Minibinder design against a YceI family protein

The target is a YceI family protein from a Xanthomonadales bacterium.

Target sequence: MGNRHWQILAGSVLALALTGTATAADHRVSEEDSTLAFSGKVDGEAFDGQFHRFYGQIRFDADDLAKTHFAIDIETGSVDTDSSERDEALATPEWFNSALFPAARFEAEGARVDGDGYRSDGQLTIRGRPRPVSLHYALSEDGSRLRGSARLNRIDWGLGGDDWADDEMVAHAVEVRVDVQLR

Starting binder: EEYTEEEKEAIRKLNLAWLEARKDGNFEEFKKIVGDEDALNERVKKGKFNKEVGKMFKSLLKEMEKLEEEEKK

A model of the two together, with the target as the first chain:
């Protein structure tokens, strides 16, 4: 009676792919399978834009919201409003000043429950100017995606310079929308 | 806006190095250019950067240190 007992070892080896606390608690984000979009108004007409390059880290801790953390950098030169003339204007010193400040940056610590989702109060830095911004967001059921929004007043960063300081042609309000894959 | 040409070049160089470091998670080149907090404080004191720019780069240096501490774990 000869028996050969093949142990199934493949499952055990594959199960050892630990991602560490940074992967379990910290997520990498980028423009891959993700969007960072905004809307503004010119002469009463809405227009949409997006940033094609952004990256950073998001930690979301449902068991301890105080440990939630955002650190996102956004390449301002990657702006795309489907108008090359508008995109060129946005890079100028009166707007993003992308030559000197190629990145905008969002940072936040902590979260709190806000309706069916969450809110994190943080700082958005544009043109080297940090200003308070609140992000309102929810996670997908499996925790793999974060969808959120923020409402900005562009004048808080001096976006538009003296020529566009009032809201007659370019509205002060900017709506931001994010839909990011958490990796 | 009211930056000298030397300040503009320094600002541009540091911000671009920061962006490259954020893309790939490797801060070695940014460290070479910015130095540490003491070196940055000296540049501000000596007028190499205005105060607003110095504050911005101190914030970036602190974020780098936080990200590097997370990677050590």
């Amino acid at each position: 009676m000869g028996n050969r007992h093949w142990q199934i070892l493949a499952g055990s080896v594959l199960a050892l792919a630990l991602t560490g606390t940074a992967t379990a608690a910290d997520h990498r984000v980028s423009e891959e399978d993700s969007t960072l979009a905004f809307s503004g108004k010119v002469d009463g007409e809405a227009f949409d834009g997006q940033f094609h390059r952004f990256y950073g880290q998001i930690r979301f801790d449902a068991d301890d919201l105080a440990k939630t953390h955002f650190a996102i950098d956004i390449e301002t030169g990657s702006v795309d409003t489907d108008s090359s003339e508008r995109d060129e204007a946005l890079a100028t010193p009166e707007w993003f000043n992308s030559a000197l400040f190629p990145a905008a940056r969002f940072e936040a610590e902590g979260a709190r429950v806000d309706g069916d989702g969450y809110r994190s109060d943080g700082q958005l830095t544009i043109r080297g100017r940090p200003r308070p911004v609140s992000l309102h967001y929810a996670l997908s059921e499996d925790g793999s995606r974060l969808r959120g929004s923020a409402r900005l007043n562009r004048i808080d960063w001096g976006l538009g310079g003296d020529d566009w300081a009032d809201d007659e042609m370019v509205a002060h309000a900017v709506e931001v929308r994010v839909d990011v894959q958490l990796r | 806006e009211e930056y000298t040409e030397e300040e503009k070049e320094a600002i541009r160089k540091l911000n671009l190095a920061w962006l490259e470091a954020r893309k790939d998670g490797n801060f070695e080149e940014f460290k070479k250019i910015v130095g540490d907090e003491d070196a940055l404080n000296e540049r501000v004191k000596k007028g190499k950067f205005n105060k607003e720019v110095g504050k911005m780069f101190k914030s970036l240096l602190k974020e780098m240190e936080k990200l590097e501490e997370e990677e050590k774990k």

All structures and binding effects described here are computed predictions, not measurements.

1. For the binder carrying R12M+E52W+E63N, predicted association is strongly disfavored relative to the starting design, which remains the incumbent. Originally, R12 on helix 1 grazes target A99 and L100, while on helix 4, E52 grazes target R129 and E63 sits near the like-charged target E107. The mutant has no reliable pose, and these marginal contacts do not explain so large a loss.

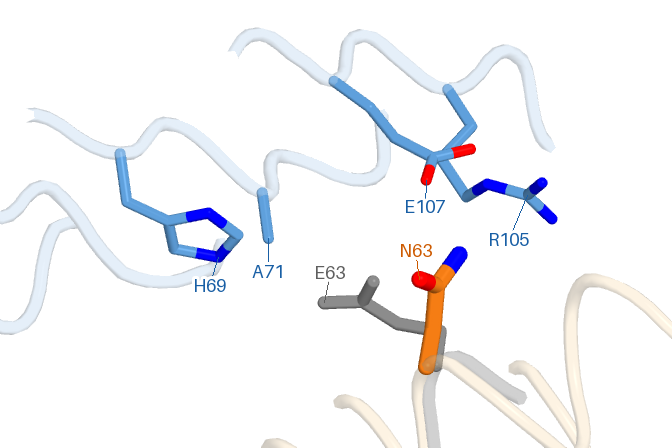
E63N overlaid on the earlier pose near target R105 and E107, with the old side chain gray, the new one orange and target residues blue. In every panel, a dashed line is a polar contact in that particular model; only those that persist from model to model count as bonds in the text.

2. The M56F form of the binder is predicted to grip the target less tightly. M56, on helix 4, rests against target F101, and the mutant cannot be placed with confidence. A flexible methionine may fit where a rigid ring does not.

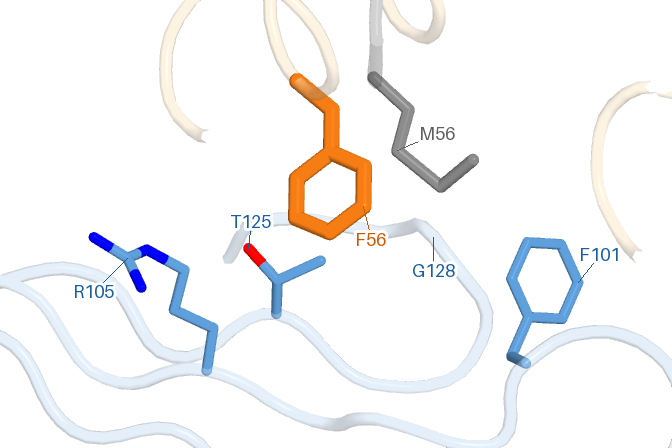
M56F beside target F101, R105, T125 and G128.

3. If we introduce R22L+E63S, we expect looser binding. R22, on helix 1, lies against target Y55, forms a salt bridge with target D73, and hydrogen-bonds to target Q57 and the A71 backbone. Leucine retains only packing against target D73, and binder L19 loses target Y55. S63 hydrogen-bonds to target R105, while binder S59 switches from target R105 to E107. Losing the arginine's network may go uncompensated here, though neither mutation is isolated.

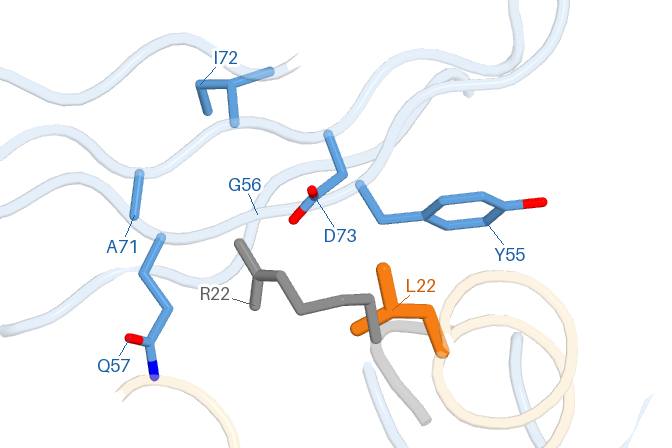
R22L beside target Y55, Q57, A71 and D73.

4. The modelled interaction of the L16P+L60G mutant loses much strength against the incumbent. L16 on helix 1 contacts target P102, and L60 on helix 4 contacts target R105. No dependable pose remains. Proline and glycine both tend to destabilize helices, so the damage could involve the fold as well as the packing.

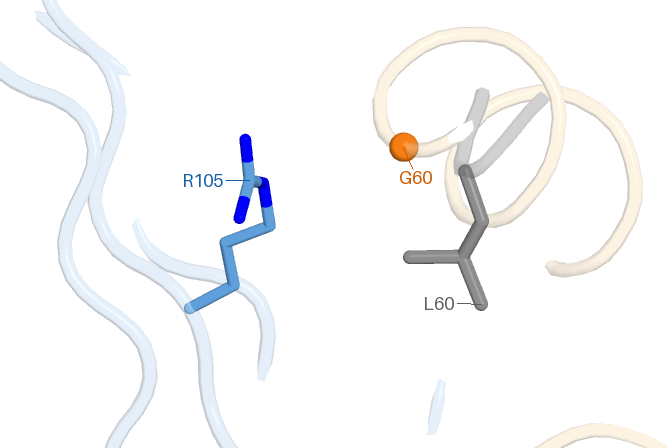
L60G beside target R105.

5. With R12K+N15D+K23E, computed association is disfavored relative to the incumbent. On helix 1, N15 hydrogen-bonds to the backbone of target L100, and K23 pairs with target E75. The mutant's placement is uncertain, but aspartate lacks asparagine's hydrogen-bond donor and E23 would face another acid. Either could cost more than the conservative change at binder position 12.

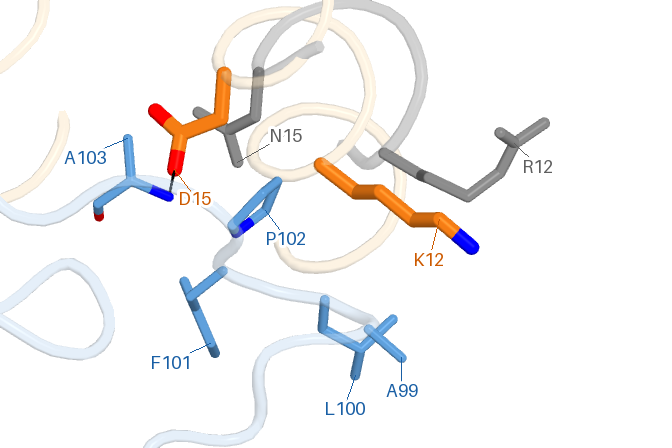
N15D and R12K beside target A99, L100, F101 and P102.

6. The I33L+R43I+L60T form is expected to grip the target far less tightly. I33 on helix 2 and R43 on helix 3 make no consistent target contact, and the mutant finds no convincing pose. Small, polar threonine may replace leucine poorly against target R105, although the other mutations could disturb the binder's fold.

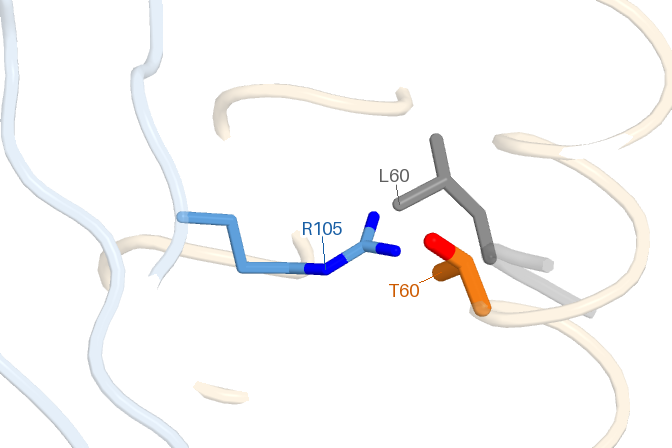
L60T overlaid on the earlier pose beside target R105.

7. If we introduce N15W+E63Y+K66N, the prediction is looser binding. No trustworthy pose shows what the new side chains do. Bulky tryptophan may break the bond from binder N15 to the target L100 backbone, and asparagine cannot keep the salt bridge from K66, on helix 4, to target E109. The effect of E63Y cannot be separated out.

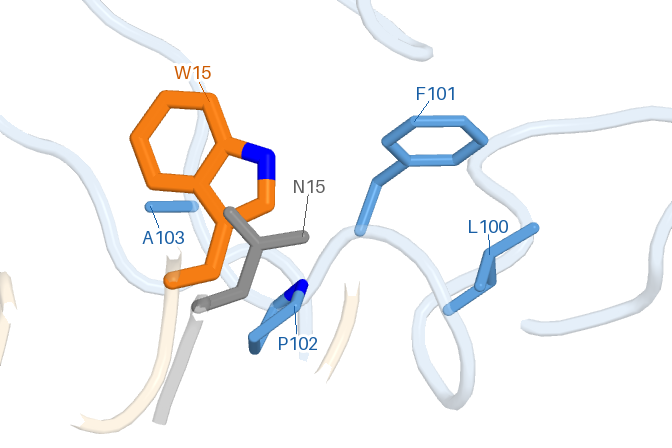
N15W beside target L100, F101, P102 and A103.

8. The modelled interaction of the L67F mutant keeps roughly the strength of the incumbent. L67, late in helix 4, only brushes target Q57, and phenylalanine brushes target R28 as well. The ring seems to bury too little surface to matter, and it is not carried forward.

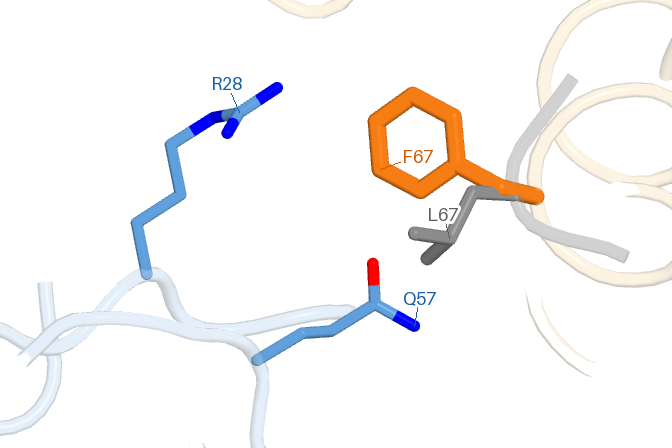
L67F beside target R28 and Q57.

9. For the binder carrying K23S, predicted association is disfavored relative to the incumbent. Lysine lies along target Y55 and reaches target E75 with its charge, whereas serine holds neither. Elsewhere, binder E52 gains a salt bridge to target R131, binder S59 trades target R105 for E107, and binder R22 nears the like-charged target R105. The lost lysine contacts probably outweigh any gain.

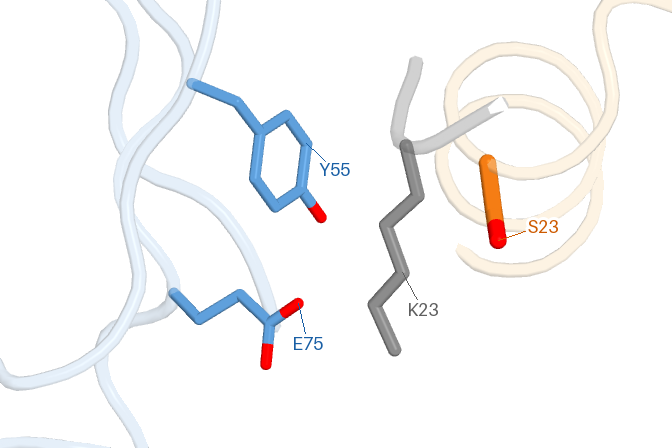
K23S beside target Y55 and E75.

10. The K23A form is computed to grip the target less tightly. Its pose is unresolved, but alanine has neither the reach for target Y55 nor a charge for target E75. Together with serine, it suggests that this position needs length, positive charge or both.

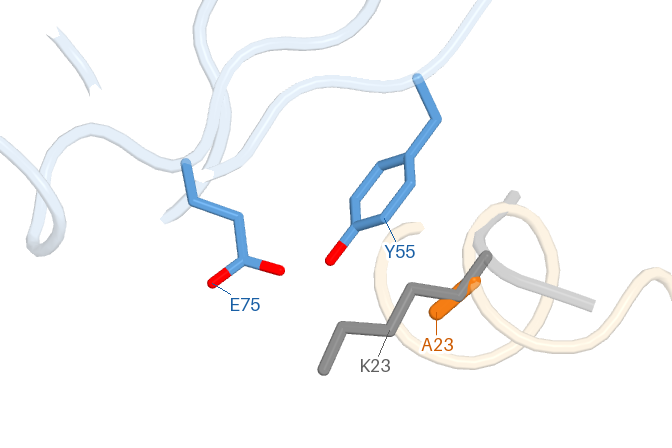
K23A beside target Y55 and E75.

11. If we introduce E63T+K73Q, we expect tighter binding, and this mutant becomes the incumbent. Where E63 puts a negative charge beside target E107, threonine hydrogen-bonds to it. At the binder's C-terminus, K73 has no lasting contact and Q73 only skims target R59. Exchanging repulsion for a hydrogen bond is the likelier cause, although the mutations are not tested apart and earlier combinations that remove E63 fare worse.

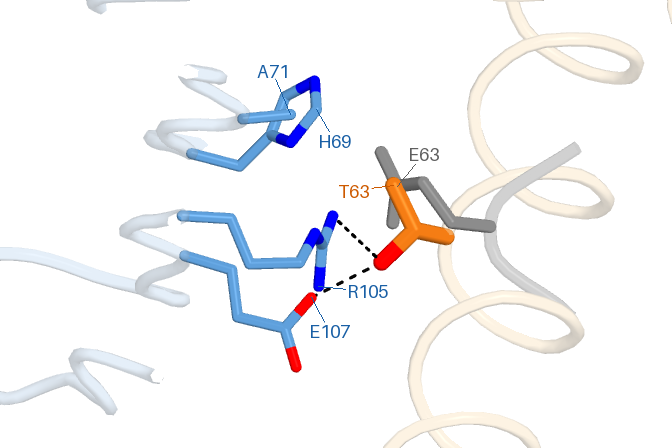
E63T beside target H69, A71, R105 and E107.

12. The modelled interaction of the E52D mutant gains strength over the incumbent, and the mutation is carried forward. E52 has no steady partner in the incumbent, but aspartate nestles against target R129 and P130 and forms a salt bridge with target R131. Binder Y3, V53 and K55 also gain packing against target L100, F101 and P130, respectively. With the charge unchanged, the shorter side chain probably lets this part of helix 4 sit more snugly.

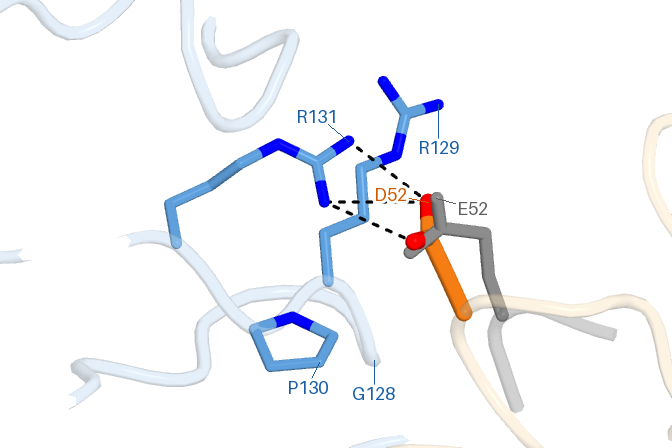
E52D beside target R129, P130 and R131.

13. With R12K+M56F, predicted association is strongly disfavored relative to the incumbent. K12, like arginine, only grazes target A99 and L100. M56 now fits among target F101, T125 and G128, whereas phenylalanine meets target R105 and T125. Binder W18 gains packing against target D73, but binder K23 loses its salt bridge to target E75. M56F is the likelier culprit, given its effect alone in mutant 2.

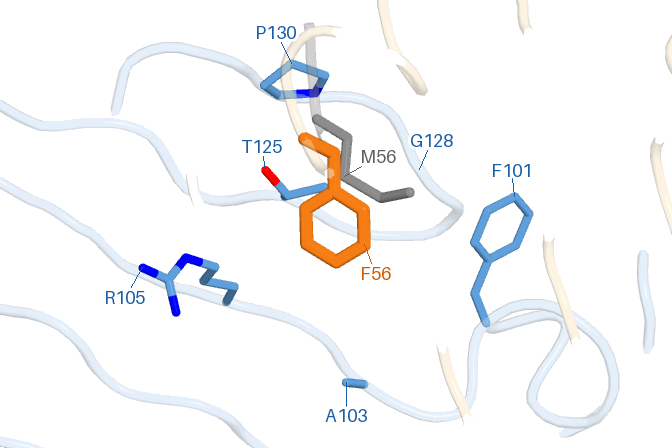
M56F beside target F101, R105, T125 and G128.

14. The K23Y+M56L+E70A form is predicted to grip the target far less tightly. Tyrosine gives up the salt bridge to target E75, and leucine keeps only target F101 among methionine's partners. Binder D52 loses target R129 and R131, and binder V53 loses target F101. E70A removes a like charge near target D26, but any relief appears too small to offset these losses.

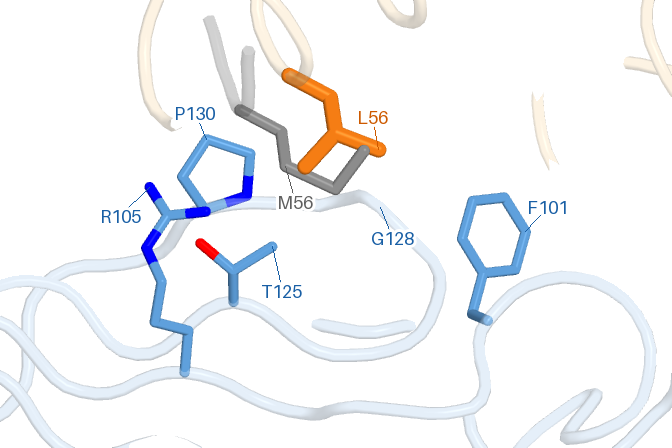
M56L beside target F101, T125 and G128.

15. If we introduce K8M+N15E+M56I, the prediction is looser binding. M8 preserves lysine's packing against target L100. E15 rests against target F101 and P102 without asparagine's backbone hydrogen bond, and I56 retains only target G128. Despite new packing elsewhere, binder D52 loses its hold on target R129, P130 and R131. As in mutant 14, this hints that methionine helps seat that end of helix 4.

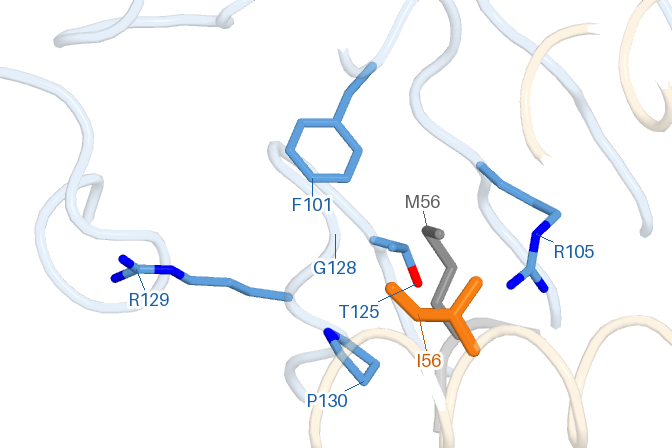
M56I beside target F101, T125 and G128.

16. The computed interaction of the R12A+S59V+K66E mutant loses much strength against the incumbent. S59, on helix 4, hydrogen-bonds to target E107, while K66 lies against target H69 and pairs with target E109. The mutant has no credible pose. Valine lacks the hydroxyl and glutamate reverses the charge, so both plausibly suit this acidic strand poorly. The share due to R12A is unknown.

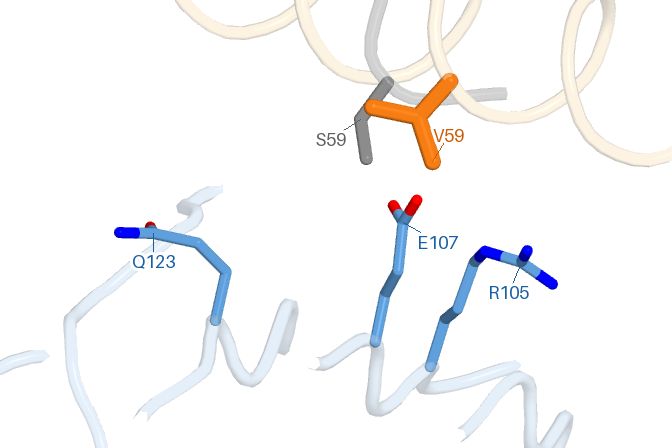
S59V beside target R105, E107 and Q123.

17. For the binder carrying R12K+R22V+L60M, predicted association is favored over the incumbent, which it replaces. K12 stays peripheral, and M60 keeps leucine's contact with target R105. V22 gives up arginine's polar network and leans on target Y55, while binder W18 gains packing against target D73 and binder M56 loses target G128. Better nonpolar fit may compensate for the lost bonds, unlike in mutant 3, but the contacts do not clearly explain the gain or single out one mutation.

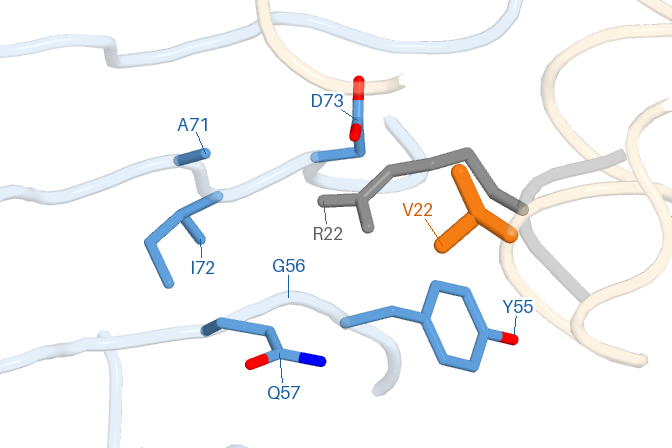
R22V beside target Y55, Q57, A71 and D73.

The best design overall carries R12K+R22V+E52D+L60M+E63T+K73Q. It is predicted to bind far better than the starting design, through a confidently modelled interface.

Final binder: EEYTEEEKEAIKKLNLAWLEAVKDGNFEEFKKIVGDEDALNERVKKGKFNKDVGKMFKSMLKTMEKLEEEEKQ

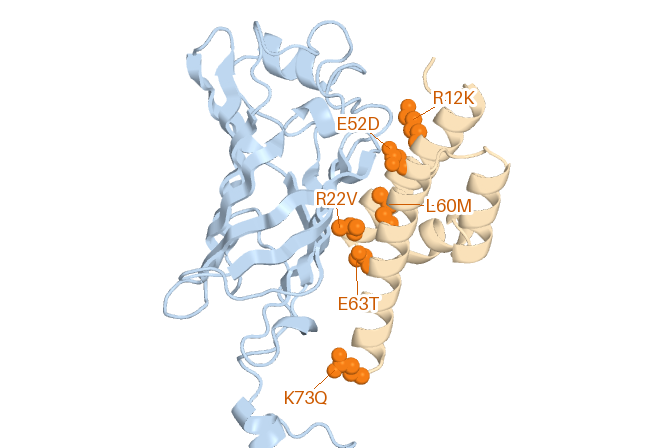
The final complex, with the target pale blue, the binder pale orange and the side chains that differ from the start as orange spheres.

The predictions favor an interface carried by helices 1 and 4. Binder Y3, K8, I11 and L19 supply nonpolar surface for the target's L100–P102 loop, and the small amide of binder N15 bonds to its backbone. Binder W18 meets target D73, and a long, positive side chain at binder position 23 suits target Y55 and E75. Binder position 22 accepts a compact valine, at least alongside K12 and M60.

On helix 4, the predictions favor a short acid at 52 for target R131, methionine at 56 for target F101 and T125, and leucine or methionine at 60 for target R105. Small hydroxyl side chains at binder 59 and 63 suit target R105 and E107, while lysines at binder 62 and 66 complement the target's acidic E107–E109 stretch. The clearest things to avoid in the binder are a short residue at 23 and phenylalanine at 56. Evidence from combined mutations also argues against branched residues at 56, replacing N15, acids facing target E75, E107 or E109, and proline or glycine within the contact helices.